Student: The target is a DUF3303 domain-containing protein from the TACK group.

Target sequence: MKYMVWGAVIFFKYRTMTDAEVNKAKNEWEDFKKGLPKGVKIIAEYDHAHGTDWNGFLLVEARSMDAFQEFWEAFRDITRWYVDRTQAVIGVKR

Starting binder: MRRRRRRLRFRFFPGGGVVIVMNDGEVLAIFEFIDDDGRKFREVFVFPVDDDDELFDEAFEEFLEFLKNLFRGKSDLFVVFEED

The two are predicted to dock like this:
């Protein structure tokens, strides 16, 4: 049986933060990763090199767009206070 | 049937907005929000288009439903469609 696997490259940019805020964001992120929605995986997390406006990006796969939506809403809820820009390129894995 | 070539345009407004641009190469959705603390957010989704692929039609409808669900329950977001 074949099903569509959705893939996303999610670029993100932080607002300026204090060291304390950075530590809080990192802790919240690690907790978030422990409770990903069923059918969603973070394949990889990458830091960007110098010379780009993005701080980093994620590779995410989801077994359905419903699963991706659940992930996205939770991701947005926990990162909204420090991530002010994202760009997600979304497609279907072959 | 239509090949989803209609240009959809949404207005930006003080509390936020979304713009969807459809062209031959991609669907681009740009969300801008202002939260209760006055912080601005910009979220961009890009879905590559292949209008010769029947699987694209199914995937495209799922992507549109995802976008619609992102708007539900957002009282500070307005979606305005323009024809043509």
């Amino acid at each position: 049986m074949k099903y569509m696997v959705w893939g996303a490259v999610i670029f993100f940019k932080y607002r300026t933060m204090t060291d304390a805020e950075v530590n809080k964001a990192k802790n919240e992120w690690e907790d978030f990763k422990k409770g990903l929605p069923k059918g969603v995986k973070i394949i990889a997390e990458y830091d960007h090199a110098h010379g780009t406006d993005w701080n980093g990006f994620l590779l995410v796969e989801a077994r359905s767009m419903d699963a991706f939506q659940e992930f996205w809403e939770a991701f947005r809820d926990i990162t909204r206070w420090y991530v002010d820009r994202t760009q997600a390129v979304i497609g279907v894995k072959r | 049937m239509r090949r989803r070539r209609r240009r959809l345009r949404f207005r930006f407004f003080p509390g936020g907005g979304v713009v969807i641009v459809m062209n031959d190469g991609e669907v681009l959705a740009i969300f801008e929000f202002i939260d209760d603390d006055g912080r601005k957010f910009r979220e961009v989704f890009v879905f590559p288009v292949d209008d010769d692929d029947e699987l694209f039609d199914e995937a495209f409808e799922e992507f549109l439903e995802f976008l619609k669900n992102l708007f539900r329950g957002k009282s500070d977001l307005f979606v305005v469609f323009e024809e043509d």

Tutor: Every structure and binding effect here is a computed prediction, not a measurement.

Student: What happens with F33->L and F47->V in the binder's second and third strands? F33 has no lasting target contact, while F47 rests against target W6.

Tutor: This variant ranks lower, so the starting design remains the current lead. No reliable bound arrangement emerges. Valine may be too short to cover W6, though F33->L could also disturb the binder's fold.

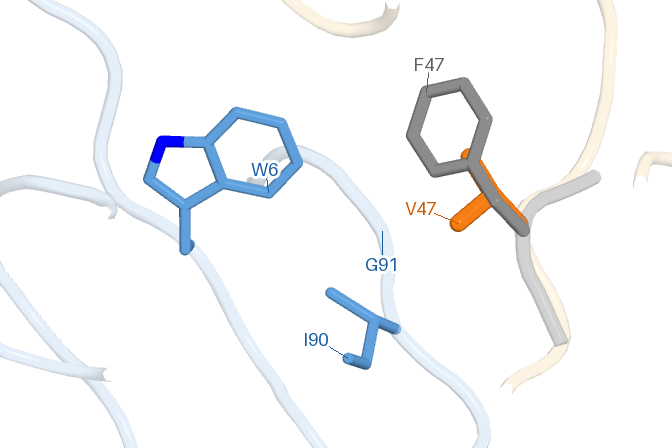
Binder change F47->V near target W6, I90 and G91, with the old side chain gray, the new one orange and target residues blue. Throughout, dashed lines are the polar contacts of just the one model drawn; the text counts only contacts that most of the models share.

Student: What about K40->H and V44->I in the third strand, with A59->G and F63->W in the helix? K40 grazes target D84, and V44 makes backbone hydrogen bonds to target T86 and A88 while touching Q87. A59 sits against target W6, and F63 brushes W6 and I90.

Tutor: Predicted affinity is about the same, and nothing is kept. H40 hydrogen-bonds to target R85, I44 preserves valine's contacts and W63 reaches target I90. However, G59 hardly meets W6 and binder F45 loses I90, so gains and losses may cancel.

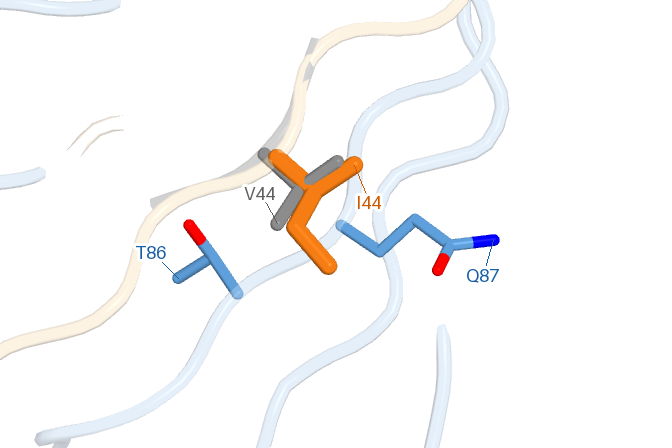
Binder change V44->I beside target T86 and Q87.

Student: And R42->Y with V44->Y? Their backbones pair with the target strand, R42 at D84 and T86, V44 at T86 and A88.

Tutor: The pair ranks lower and is dropped. Its placement on the target is uncertain. Tyrosine can make the same backbone bonds, so perhaps the bulky rings crowd the paired strands.

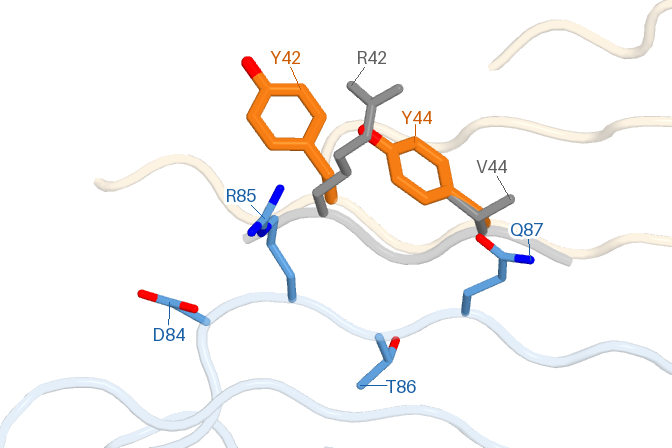
Binder changes V44->Y and R42->Y along target D84, R85, T86 and Q87.

Student: How do F41->I and E62->K fare? Strand residue F41 lies against target R80 and D84, and helix residue E62 against target M4 and W6.

Tutor: They are predicted to bind far more weakly, with no dependable complex to inspect. Isoleucine's branching near the backbone may fit poorly, or the charge reversal may be unfavorable. We cannot tell which, and neither is kept.

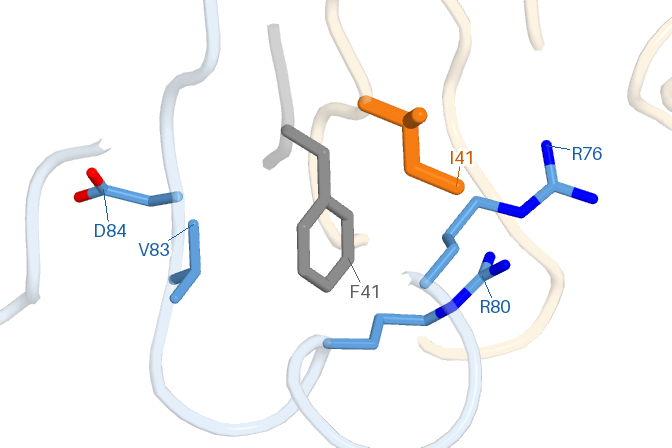
Binder change F41->I, laid onto the earlier pose, near target R76, R80, V83 and D84.

Student: Take F45->N, F66->W and L70->Y. F45 touches target W72, A88 and I90. On the helix, F66 meets target M65, F68 and Q69, while L70 skims target Q69, W72, E73 and R76.

Tutor: Predicted affinity decreases sharply, and we still hold the starting design. The binding geometry is unresolved. Asparagine puts a polar group against a hydrophobic patch, and the two larger rings may add crowding.

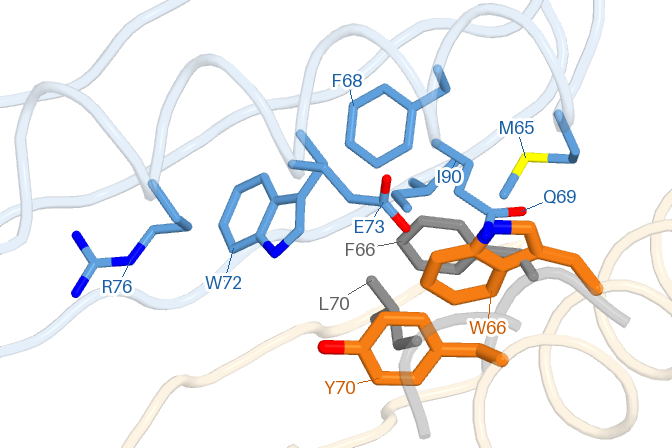
Binder changes F66->W and L70->Y facing target M65, F68, Q69, W72, E73, R76 and I90.

Student: What of V46->I, E62->Q and L70->V? V46 pairs its backbone with target A88 and I90 and touches V89. E62 lies on target M4 and W6, and L70 only skims the target helix.

Tutor: This ranks higher and becomes the current lead. I46 keeps the pairing and also reaches target Q87, Q62 adds a hydrogen bond to target W6, and V70 settles against target W72. Binder F47 also gains target G91. The fit seems closer in several places, so no single change gets the credit.

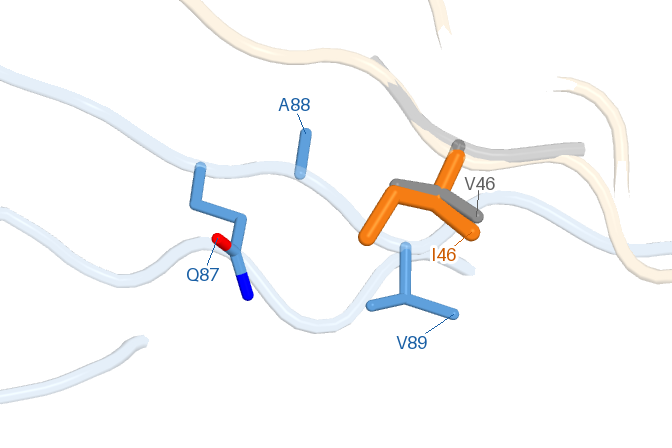
Binder change V46->I beside target Q87, A88 and V89.

Student: Suppose we make F45->R and L55->A. F45 covers the hydrophobic patch around target W72, and helix residue L55 grazes target M4.

Tutor: The variant ranks far lower and is discarded, with no trustworthy docking predicted. Burying arginine's charge would be costly. As with asparagine, this suggests position 45 needs a nonpolar side chain, though neither change comes alone.

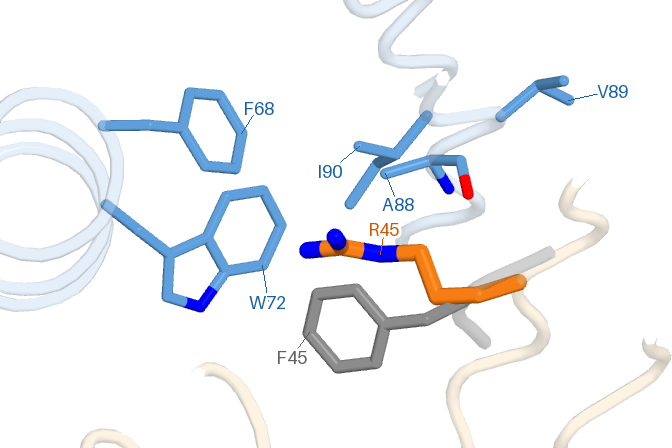
Binder change F45->R, laid onto the earlier pose, near target F68, W72, A88, V89 and I90.

Student: And E43->D with F47->L, both in the third strand? In the current lead, E43 forms a salt bridge with target R76, and F47 contacts target W6 and G91.

Tutor: These are predicted to bind more tightly, and both carry forward. D43 retains the salt bridge, touches target W72 and hydrogen-bonds to target T86. The shorter acid seems well placed between the target's helix and strand. L47 only brushes target W6 and I90, so a ring there appears dispensable.

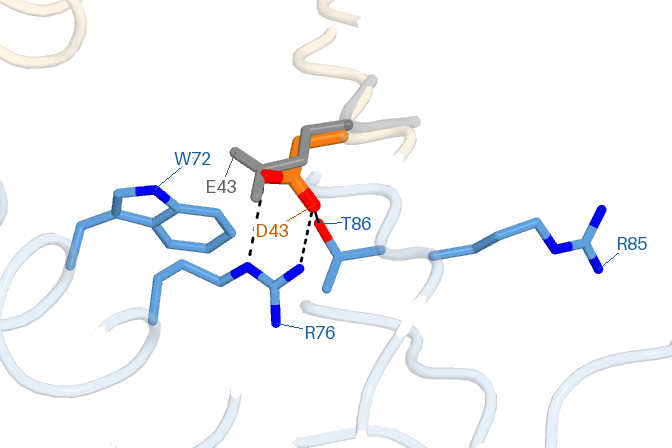
Binder change E43->D among target W72, R76, R85 and T86.

Student: What do L28->R and F41->L do? L28, in the second strand, has no persistent target contact, and F41 leans on target R80 and D84.

Tutor: Predicted affinity increases, making this the current lead. L41 keeps both neighbors, R28 just reaches target Q87, and binder V70 loosens from target W72. Those contacts don't explain the gain, but position 41 evidently need not be aromatic.

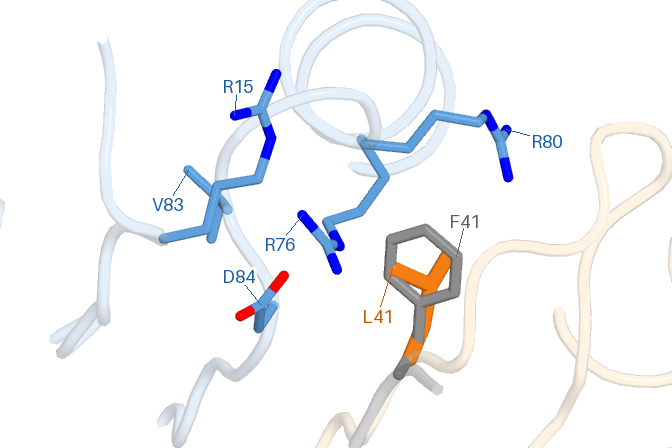
Binder change F41->L near target R15, R76, R80, V83 and D84.

Student: Consider R42->H, F66->W and V70->I. R42 pairs with target D84 and T86. F66 now contacts target M65, F68, Q69 and W72, and V70 grazes W72 and E73.

Tutor: This ranks far lower and is set aside. H42 keeps the backbone bonds, and I70 remains peripheral. W66 reaches target I90 but loses W72, while binder N69 loses its hydrogen bond and contact with target Q69. The larger ring may shift the two helices out of alignment.

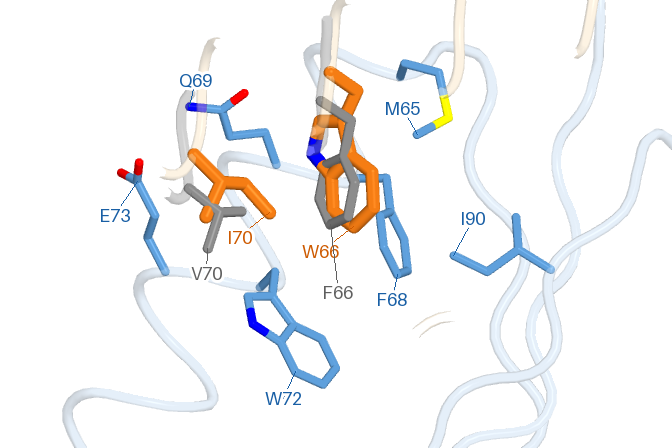
Binder changes F66->W and V70->I facing target M65, F68, Q69, W72, E73 and I90.

Student: What about F66->L and V70->G, starting from those same contacts with the target helix?

Tutor: Predicted affinity decreases steeply, so the current lead stands. L66 holds target M65, F68 and Q69 but misses W72, and G70 only skims Q69 and E73. Target M4 trades binder A59 for L55. Leaving W72 less covered probably hurts, and glycine may destabilize the binder helix.

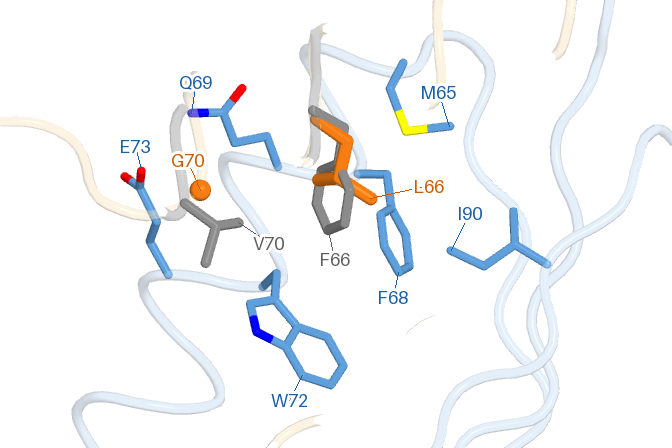
Binder changes F66->L and V70->G facing target M65, F68, Q69, W72, E73 and I90.

Student: How about F33->Y, D53->E, A59->M and K68->L? F33 and K68 make no regular target contact. On the helix, D53 forms a salt bridge with target R94, and A59 touches target M4 and W6.

Tutor: The variant is predicted to bind more tightly, and all four enter the current lead. M59 spans target W6 and V92, and binder F63 now rests on target I90. Y33 grazes target R76, while E53 and L68 have no lasting partner. Fuller hydrophobic coverage plausibly outweighs losing the salt bridge at 53 and binder Q62's hydrogen bond to W6.

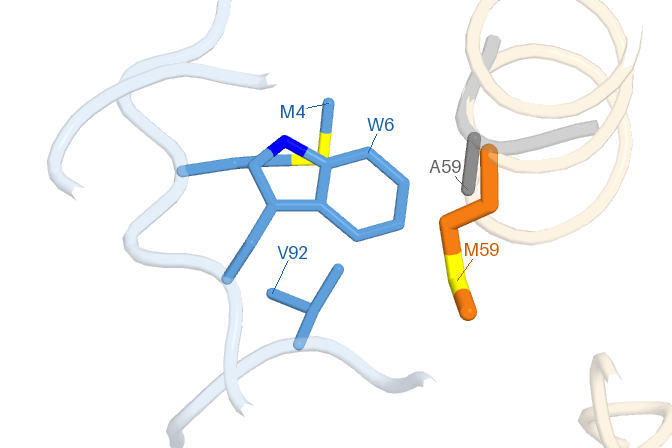
Binder change A59->M near target M4, W6 and V92.

Student: And R3->K and L8->T in the opening loop, with L68->F in the helix? None holds a contact with the target.

Tutor: The ranking is essentially unchanged, and they are not adopted. The replacements also stay clear of the target, which probably explains the indifference.

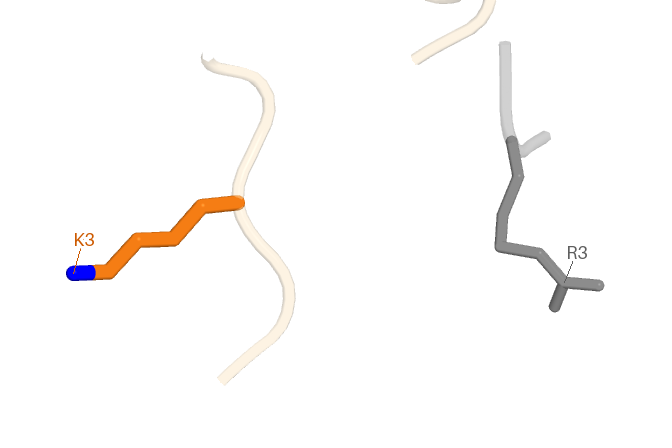
Binder change R3->K, with the old binder laid onto the new pose and no target residue close enough to draw.

Student: What follows from F31->L, K40->F, V44->T and K74->F? F31 and K74 are free of the target, K40 grazes target D84, and V44 pairs with target T86 and A88 beside Q87.

Tutor: Predicted affinity holds about level, so the current lead stays. All four contact patterns persist, although binder R42 comes near target R85, a like charge. Threonine resembles valine in shape and suits strands, which may preserve the pairing.

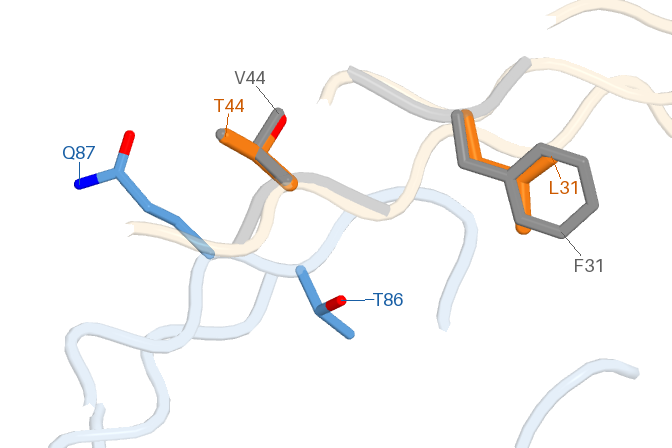
Binder changes V44->T and F31->L, with target T86 and Q87.

Student: Take E58->Q, F66->S and N69->H along the helix. E58 touches target M4, F66 contacts target M65, F68, Q69 and W72, and N69 hydrogen-bonds to Q69.

Tutor: This is predicted to bind more weakly and is not kept. Q58 still meets M4, but S66 retains only M65, and H69 touches Q69 without the hydrogen bond. New contacts from binder Q62 to target M65 and binder V70 to target Q69 apparently cannot make up for those losses.

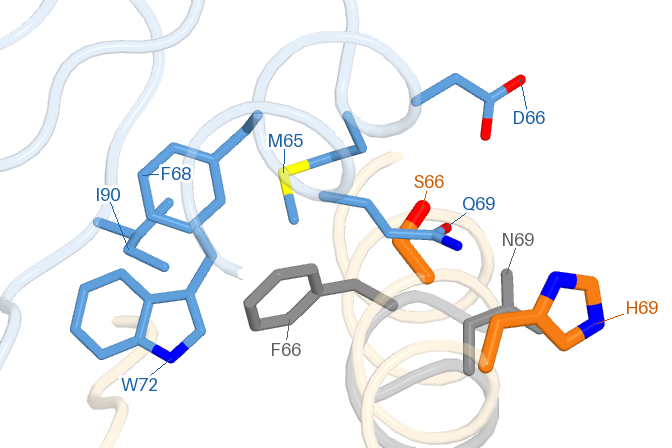
Binder changes F66->S and N69->H near target M65, D66, F68, Q69, W72 and I90.

Student: What about N23->T with V44->T? N23, in the first strand, has no stable target contact, and V44 pairs with target T86 and A88.

Tutor: It ranks about equally, leaving the current lead in place. T23 stays away, while T44 keeps the pairing and the contact with target Q87. Position 44 seems to contribute mainly through its backbone.

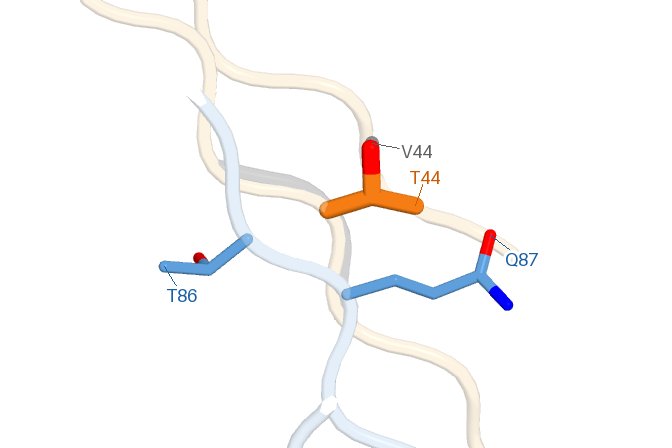
Binder change V44->T beside target T86 and Q87.

Student: And D43->N, F66->V and N69->Y? D43 touches target W72, forms a salt bridge with R76 and hydrogen-bonds to T86. F66 lies against the target helix, where N69 bonds to target Q69.

Tutor: The variant ranks far lower and is dropped. N43 keeps W72 and T86 but offers R76 only a neutral hydrogen bond. V66 loses target F68 and W72, and Y69 touches Q69 without bonding. Any of these losses could contribute.

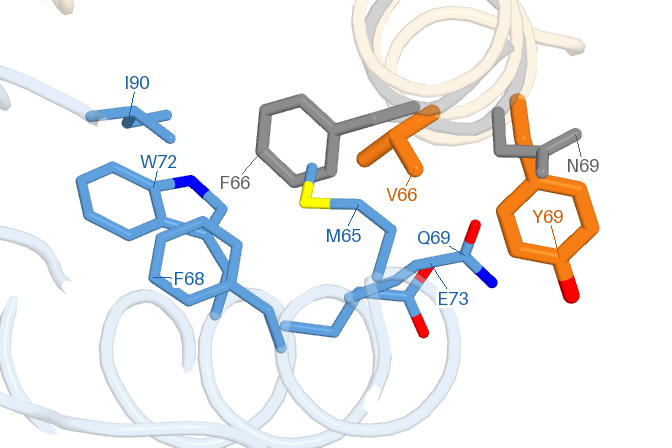
Binder changes F66->V and N69->Y facing target M65, F68, Q69, W72, E73 and I90.

Student: How do D43->S and L47->F compare? D43 links target W72, R76 and T86, while L47 brushes target W6 and I90.

Tutor: Predicted affinity decreases greatly, and neither is retained. S43 keeps W72 and T86 but loses R76, while F47 regains its contact with W6. Since earlier leads tolerate F47, the missing salt bridge is the likelier cause.

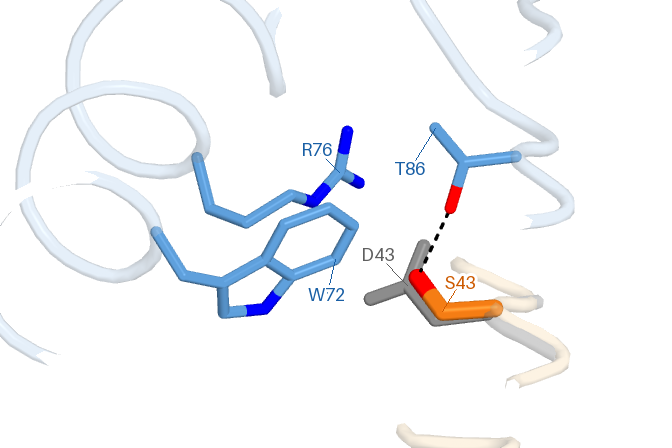
Binder change D43->S near target W72, R76 and T86.

Student: Which design is best overall?

Tutor: The one completed by F33->Y, D53->E, A59->M and K68->L. It also carries V46->I, E62->Q, L70->V, E43->D, F47->L, L28->R and F41->L. It ranks far higher than the start, with a confidently predicted interface.

Final binder: MRRRRRRLRFRFFPGGGVVIVMNDGEVRAIFEYIDDDGRKLRDVFILPVDDDEELFDEMFEQFLEFLLNVFRGKSDLFVVFEED

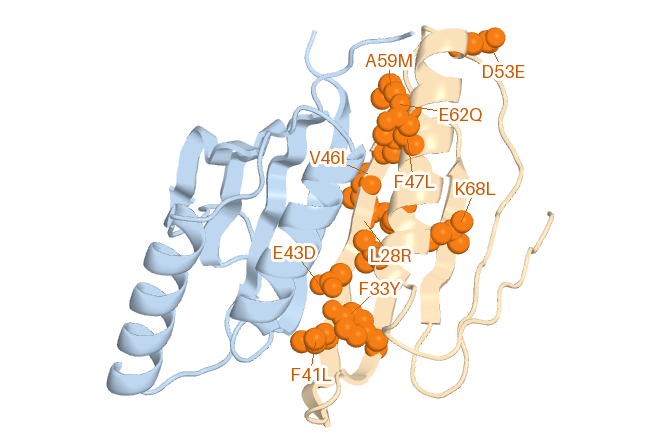
The whole final complex, with the target pale blue, the binder pale orange and side chains that differ from the start as orange spheres.

Student: What does this target want from a binder?

Tutor: The predictions favor a strand whose positions 42, 44 and 46 pair their backbones with target D84, T86, A88 and I90. Valine, isoleucine or threonine suits 44, and isoleucine suits 46. Between them, the favored residues are aspartate at 43 for target R76 and T86, and phenylalanine at 45 for target W72 and I90. Leucine at 41 fits against target R80 and D84.

On the binder helix, they favor phenylalanine at 66 against target M65, F68, Q69 and W72, asparagine at 69 bonding to Q69, and methionine at 59 over target W6 and V92. Binder Q62, F63 and V70 add contacts with target W6, I90 and W72, respectively.

Since changes come in groups, individual effects remain inferences. Still, the predictions argue against polar or charged residues at 45, losing the acid at 43, paired tyrosines at 42 and 44, and either enlarging or shrinking F66.